The target is an ABM domain-containing protein from Pseudomonas.

Target sequence: MNIAAVNTLEIRVIEEVDQHFEQRLKAYAETFEKVHGCLGYSVMRSSRDPGLWVFSGYWSAASMMTEHFESESMTALVNHLVTSCSNLTFASFTPLIGRGPHDEA

Starting minibinder sequence: MSKAERLKELRKKYGLRGFKLFIAMMLISQKEPGFSFTVRAEKVFDPSGEPYVEPEYHVLGKDMNSENVKKARELAKELVEIMSKMMAVVVEQ

Folding the sequences together gives this model.
């Protein structure tokens, strides 16, 4: 399957609330990659700036990404993000080359 | 009231609204080419070393004058105000 849409969320976590944030973010990613139309989620930490995280979704269609954004599980994540982070940057991409993270070789 | 209790109270008060603002901007991204946004409420220090909260927001789009970009900028401003209320508690001595 080909990736049709990618969105990224760049996150800076407030230091006073980051004790369990990594585990929570990974748990959300595991939940989201099972969502219909989701080809995978990635959780990445900046090598240069350890307080900076990138949370990326890979989708078979942009419409499925939108349906996910209105889901209960996304609601829970976003409620945490807007009250636990000091920086949130959202961007969208159209991939030129790429396969979903769960494509088997 | 402790910082943790005050942060919890703010999450209860503003969390749903913050979520709706964030999602509305993500939905705009499906209609506006080249769309991205940043909301930031970070601790910074003045020349005397005193901490304060610096709110900042940016919205980009292929057409910076579009109604979608104008709307998203209003949403980002409100979201940054919510994030600033949270960070103001965090930076207190």

Every structure and outcome described here was computed, and none was measured in an experiment.

The first variant combined Arg11→Thr/Val39→Trp. Arg11, in the binder's first helix, hydrogen-bonded to target Thr83, while Val39, in its first strand, paired backbones with target Leu88 and rested against it. The variant came out far behind in the prediction, with no reliable binding arrangement. Tryptophan may have been too bulky for the seam between the strands, though either substitution could have been responsible.

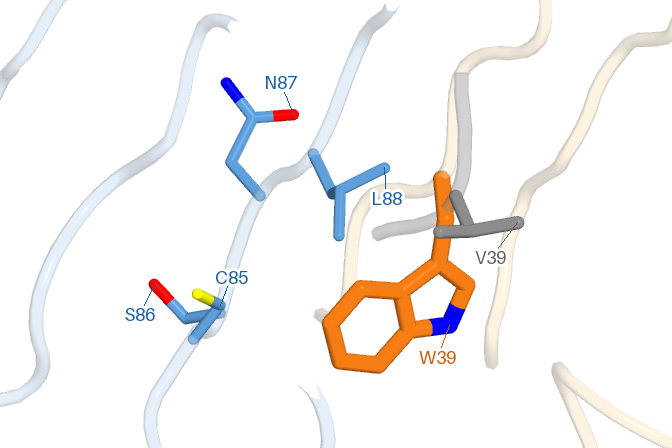
Val39→Trp beside target Cys85 through Leu88, with the old side chain in gray, the new one in orange and target residues in blue. Each close-up shows one of several predicted models, with close polar atoms joined by dashes; the text goes by what most predictions agree on, which may be fewer bonds.

Phe19→Tyr/Met87→Tyr changed both binder helices. Phe19 lay against target Thr75 and Val78, and Met87 touched Ile14 in a target loop. The pair was predicted to impair binding severely. The binder could not be placed with confidence, so no contacts explained the loss or showed which tyrosine mattered.

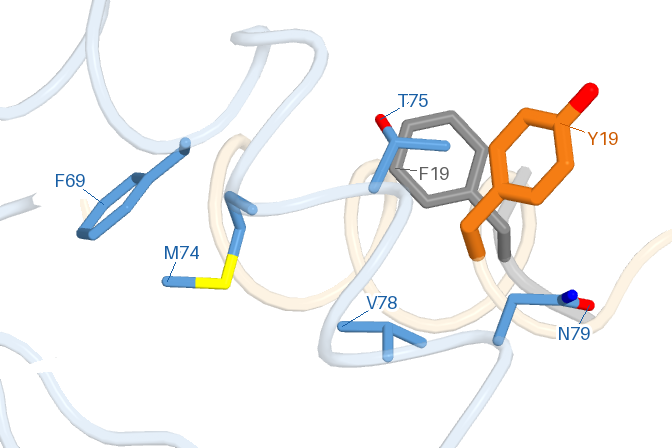
Phe19→Tyr near target Thr75, Val78 and Asn79.

Arg11→Phe, on its own, replaced the arginine that bonded to target Thr83. This variant was expected to be a much weaker binder, and its position on the target was uncertain. Phenylalanine offers neither charge nor a side-chain hydrogen bond donor, so it was plausibly a poor match for this polar patch.

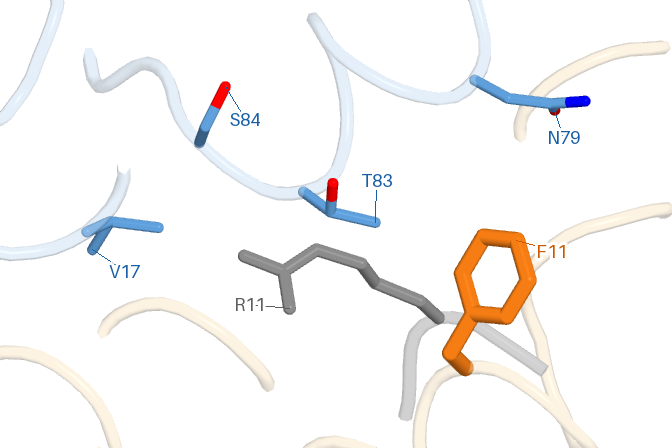
Arg11→Phe with target Val17, Asn79, Thr83 and Ser84.

Next came Gly15→Ser/Met86→Ser. Gly15, in the first helix, only grazed target Asn79, Val82 and Thr83, while Met86, in the second, leaned on Thr83. The variant was predicted to bind much more tightly and became the parent sequence.

Locally, little changed: Ser15 brushed target Asn79, and binder Ser86 still touched Thr83. Farther away, binder Leu27 reached target Phe69, and binder Gln30 and Arg40 gained hydrogen bonds to target Ser92 and Asn87, respectively. Replacing a flexible glycine may have steadied the helix, or trimming the methionine may have let the binder settle differently, but neither substitution was tested alone.

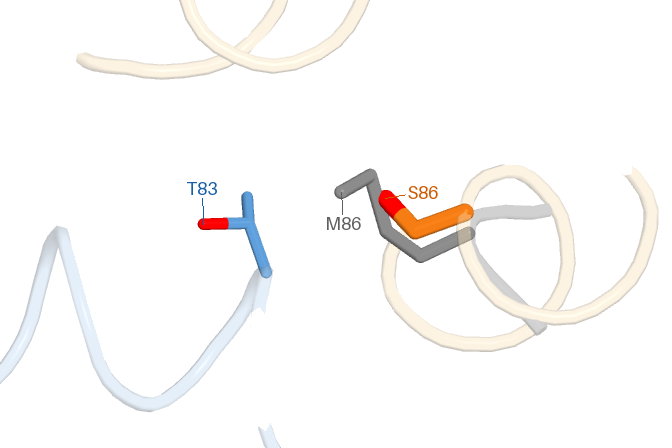
Met86→Ser next to target Thr83.

On this new parent sequence, Thr38→Tyr altered a strand residue that touched and hydrogen-bonded to target Thr89. It was predicted to destabilize the complex greatly, and no dependable placement emerged. Threonine's short, branched side chain suits a strand, and tyrosine probably held its hydroxyl too far out to serve the same partner.

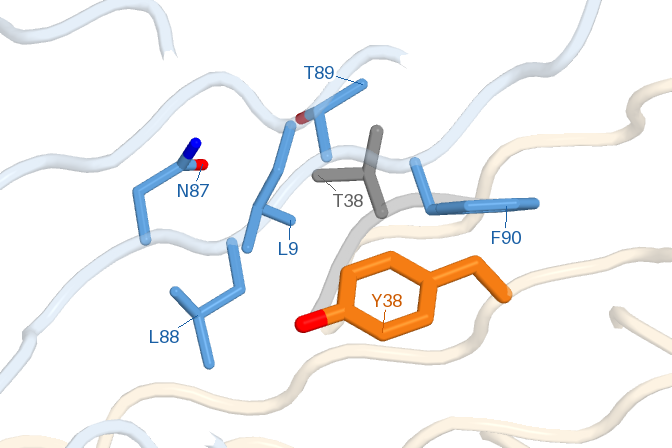
Thr38→Tyr, overlaid on the parent's pose, with target Leu9 and Asn87 through Phe90.

Glu42→Phe/Leu79→Phe introduced aromatic rings into the strand and second helix. Glu42 had only glancing contact with target Arg12, Ser86 and Asn87, and Leu79 sat against target Val82. The prediction put this variant far behind and left its binding geometry unresolved. Losing a negative charge near Arg12 and crowding Val82 were both possible causes.

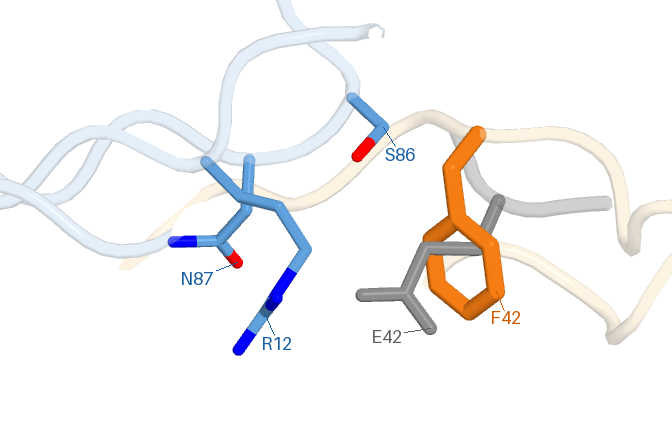
Glu42→Phe, superimposed on the parent's pose, near target Arg12, Ser86 and Asn87.

In Ser29→Gly/Thr38→Asn, the binder gave up a helical serine touching target Phe90 and the threonine bonded to target Thr89. It was predicted to bind far more weakly. Asn38 actually kept the Thr89 bond and added others to target Asn87 and the Leu88 backbone. However, Gly29 made no lasting contact, binder Leu27 left target Phe69, and binder Arg40 lost its bond to Asn87. Glycine may have loosened the helix, or asparagine may have suited the strand poorly. Either way, the new hydrogen bonds did not compensate.

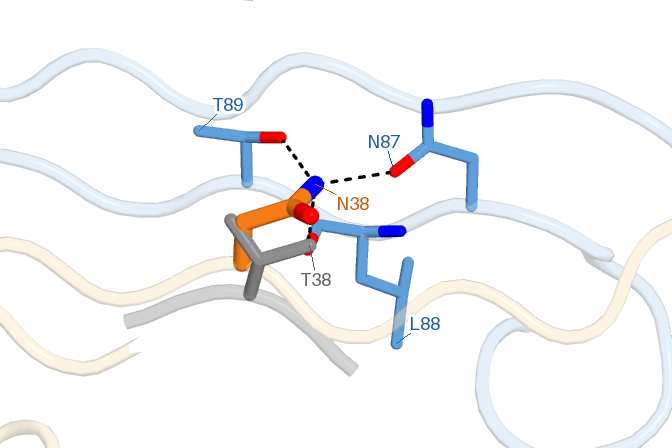
Thr38→Asn opposite target Asn87, Leu88 and Thr89.

Met26→Val shortened a first-helix side chain that nestled among target Phe69, Met74 and Phe90. The result was expected to be a much weaker binder, and it had no trustworthy docked structure. Valine likely could not reach into this hydrophobic cluster, and its branching next to the backbone is also unfavorable in helices.

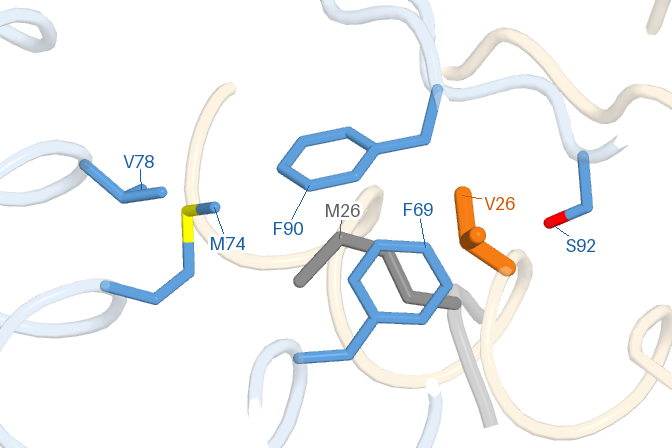
Met26→Val amid target Phe69, Met74, Val78 and Phe90.

Another variant paired Leu27→Pro/Phe37→Arg. Leu27 contacted target Phe69 and Glu70, while Phe37 lay against target Phe90 and shared backbone hydrogen bonding with it. Binding was predicted to suffer badly, with no clear placement for the binder. Both substitutions were plausible culprits, since proline disrupts helices and arginine would bring a charge to an aromatic surface.

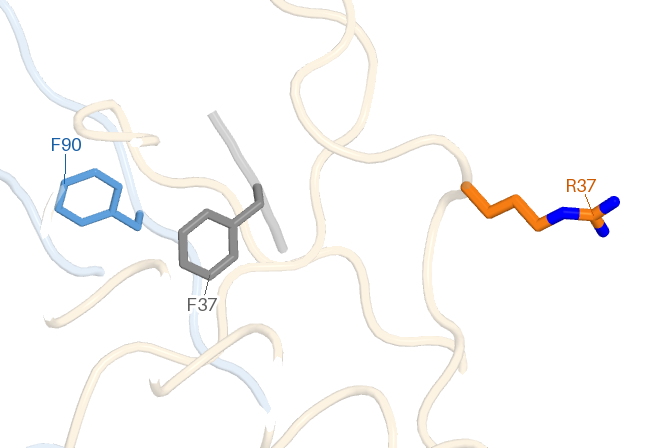
Phe37→Arg, laid over the parent's pose, beside target Phe90.

Gln30→Asp/Val39→Ile also spanned helix and strand. Gln30 touched target Thr66 and Phe69 and hydrogen-bonded to Ser92, and Val39 paired with target Leu88. This combination came out far behind in the prediction, without a convincing bound structure. Aspartate may have been too short to replace glutamine, or isoleucine's extra carbon may have crowded the strand pairing.

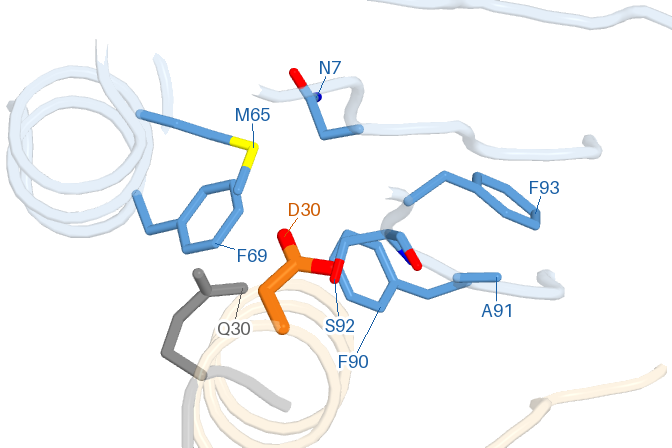
Gln30→Asp, placed on the parent's pose, with target residues including Met65, Phe69, Phe90 and Ser92.

Ser29→Leu put a larger, hydrophobic residue where serine had met target Phe90. It was predicted to destabilize the complex substantially. Leu29 found no consistent partner, binder Leu27 and Gln30 both lost target Phe69, and Gln30 lost its bond to Ser92. Binder Phe35 picked up target Phe90 and Ser92 instead. The rearrangement suggested that leucine did not fit the space and displaced this end of the helix.

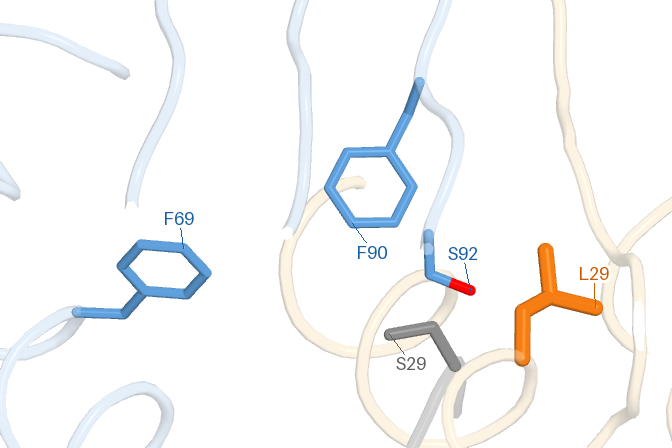
Ser29→Leu near target Phe69, Phe90 and Ser92.

Met26→Leu offered a side chain of similar size to the cluster of target Phe69, Met74 and Phe90. The variant was predicted to bind much more weakly. Leu26 retained both aromatic partners but missed Met74, and the binder's Leu27 and Gln30 lost their respective links to target Phe69 and Ser92. Together with the valine result, this pointed to a need for methionine's long, flexible, unbranched shape, beyond hydrophobicity alone.

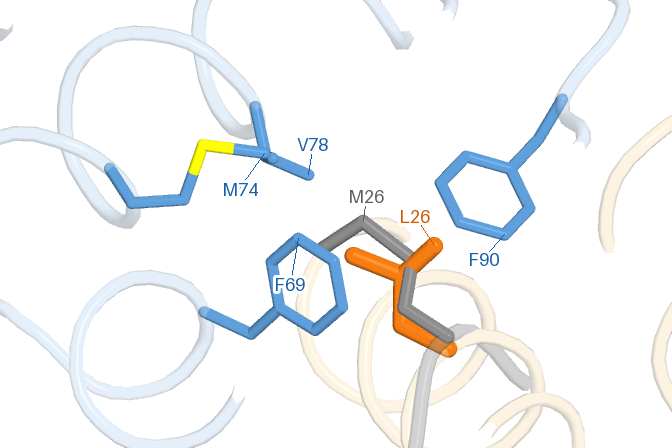
Met26→Leu among target Phe69, Met74, Val78 and Phe90.

Phe19→Ala removed a ring that lay along the target helix at Thr75, Val78 and Asn79. The variant came out ahead in the prediction and became the parent sequence, keeping both earlier serines.

Ala19 still touched Val78 and Asn79. Binder Ser15 now hydrogen-bonded to Asn79 and binder Phe22 gained contact with target Val82, although binder Arg11 lost its bond to Thr83 and Met83 lost touch with Val82. A small residue that favors helices probably let its neighbors sit more snugly against the target. That would also fit the earlier result with tyrosine here, though it came with a second substitution.

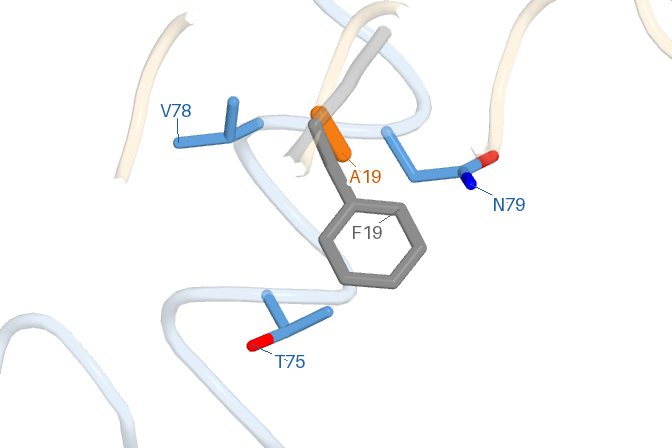
Phe19→Ala facing target Thr75, Val78 and Asn79.

Ser36→Leu enlarged a strand residue that rested on target Ala91. Predicted binding was essentially unchanged, so the parent sequence kept its serine. Leucine reached target Thr89 as well as Ala91, but perhaps buried too little additional surface to matter.

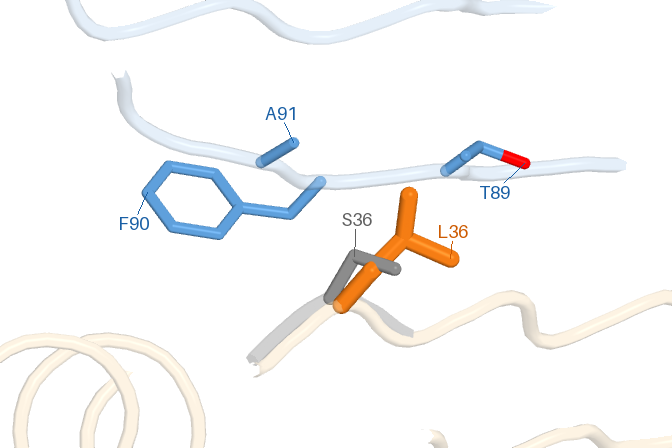
Ser36→Leu alongside target Thr89, Phe90 and Ala91.

Lys12→Glu/Ser86→Ile reversed the charge of a first-helix residue with no regular target contact and replaced the binder serine that now hydrogen-bonded to the backbone of target Thr83. The variant came out about level in the prediction and was not carried forward. Ile86 touched Thr83 without that bond, while binder Arg11 reached target Val17 and bonded to His80 and the Thr83 backbone. These gains may have offset the losses, which included binder Met83's contact with target Leu88.

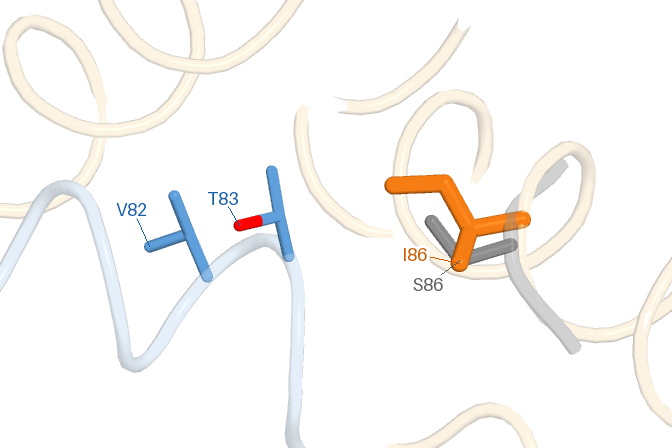
Binder Ser86→Ile beside target Val82 and Thr83.

Arg11→His/Ser86→His changed two binder residues that met target Thr83, the serine also bonding to its backbone. This variant was expected to bind about as well as the parent sequence, which was retained. His11 hydrogen-bonded to target Asn79 and Thr83, and His86 preserved the backbone bond while touching target Val17. Histidine's polar ring may explain why it was tolerated at position 11 when phenylalanine was not, although the surrounding sequences differed.

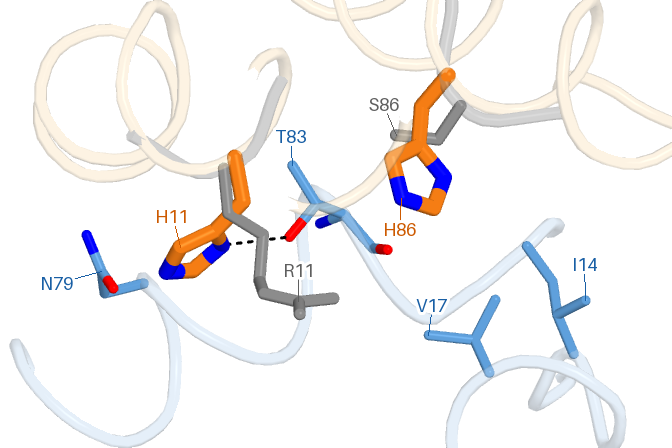
Arg11→His/Ser86→His with target Ile14, Val17, Asn79 and Thr83.

Glu42→Asn/Val90→Ala altered the strand and the end of the second helix. In this parent sequence, Glu42 formed a salt bridge with target Arg12 and touched target Ser86, while Val90 lay against target Ile14. Predicted binding hardly moved, and the substitutions were not kept. Asn42 had no persistent partner and Ala90 only skimmed target Ile14 and Val17, but binder Met83 gained target Val82 and Asn87, and Met87 gained target Ser86. Either the lost contacts contributed little, or the methionines made up for them.

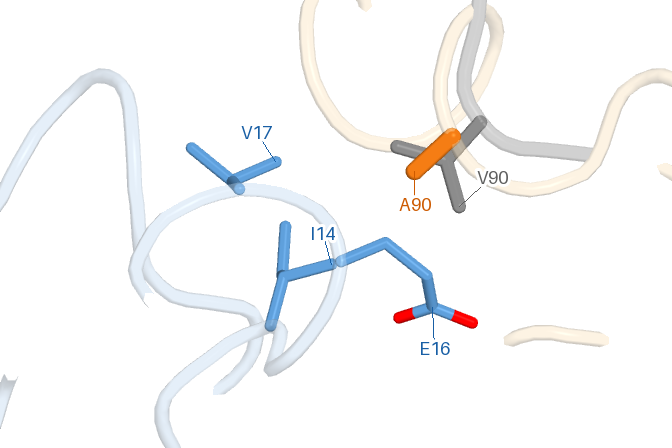
Val90→Ala near target Ile14, Glu16 and Val17.

The best design overall carried Gly15→Ser/Phe19→Ala/Met86→Ser. It had a confidently modelled interface and was predicted to bind far more tightly than the starting sequence.

Its sequence: MSKAERLKELRKKYSLRGAKLFIAMMLISQKEPGFSFTVRAEKVFDPSGEPYVEPEYHVLGKDMNSENVKKARELAKELVEIMSKSMAVVVEQ

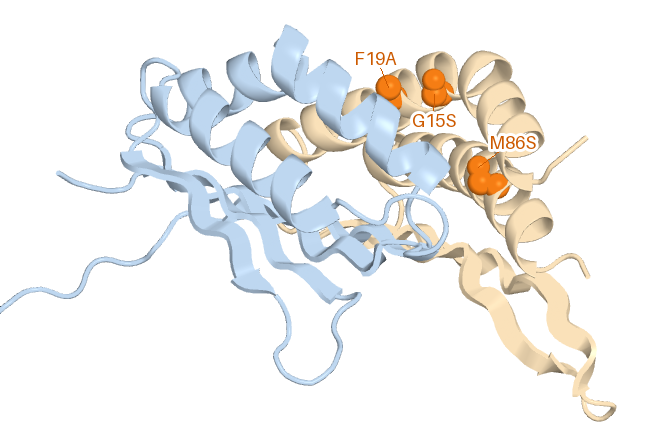
The final complex, with the target in pale blue, the binder in pale orange and side chains that differ from the start as orange spheres.

For this target, the predictions favored a helix covering a hydrophobic surface, next to a strand that paired with the target's own. On the binder's helix, Phe22 met target Leu9, Val78, Val82 and Leu88, though it was never varied. Position 26 needed methionine's reach into target Phe69, Met74 and Phe90, with serine preferred over leucine at 29. Alanine beat phenylalanine at 19, where it accompanied a hydrogen bond from binder Ser15 to target Asn79.

Along the strand, binder Phe37, Val39 and Ala41 paired backbones with target Phe90, Leu88 and Ser86, and Thr38 was the favored partner for target Thr89. Binder positions 12, 36, 86 and 90 were more forgiving, as were 11 and 42 with histidine and asparagine, respectively, though most of that evidence came from paired substitutions.

The predictions argued against branched replacements for Met26, phenylalanine at 11, and bulk at 19, 29 or 38. Less directly, they cautioned against proline or glycine in the first helix, charge at 30 or 37, and larger residues at 39. Overall, they favored side chains sized to the available space over those that simply added contacts.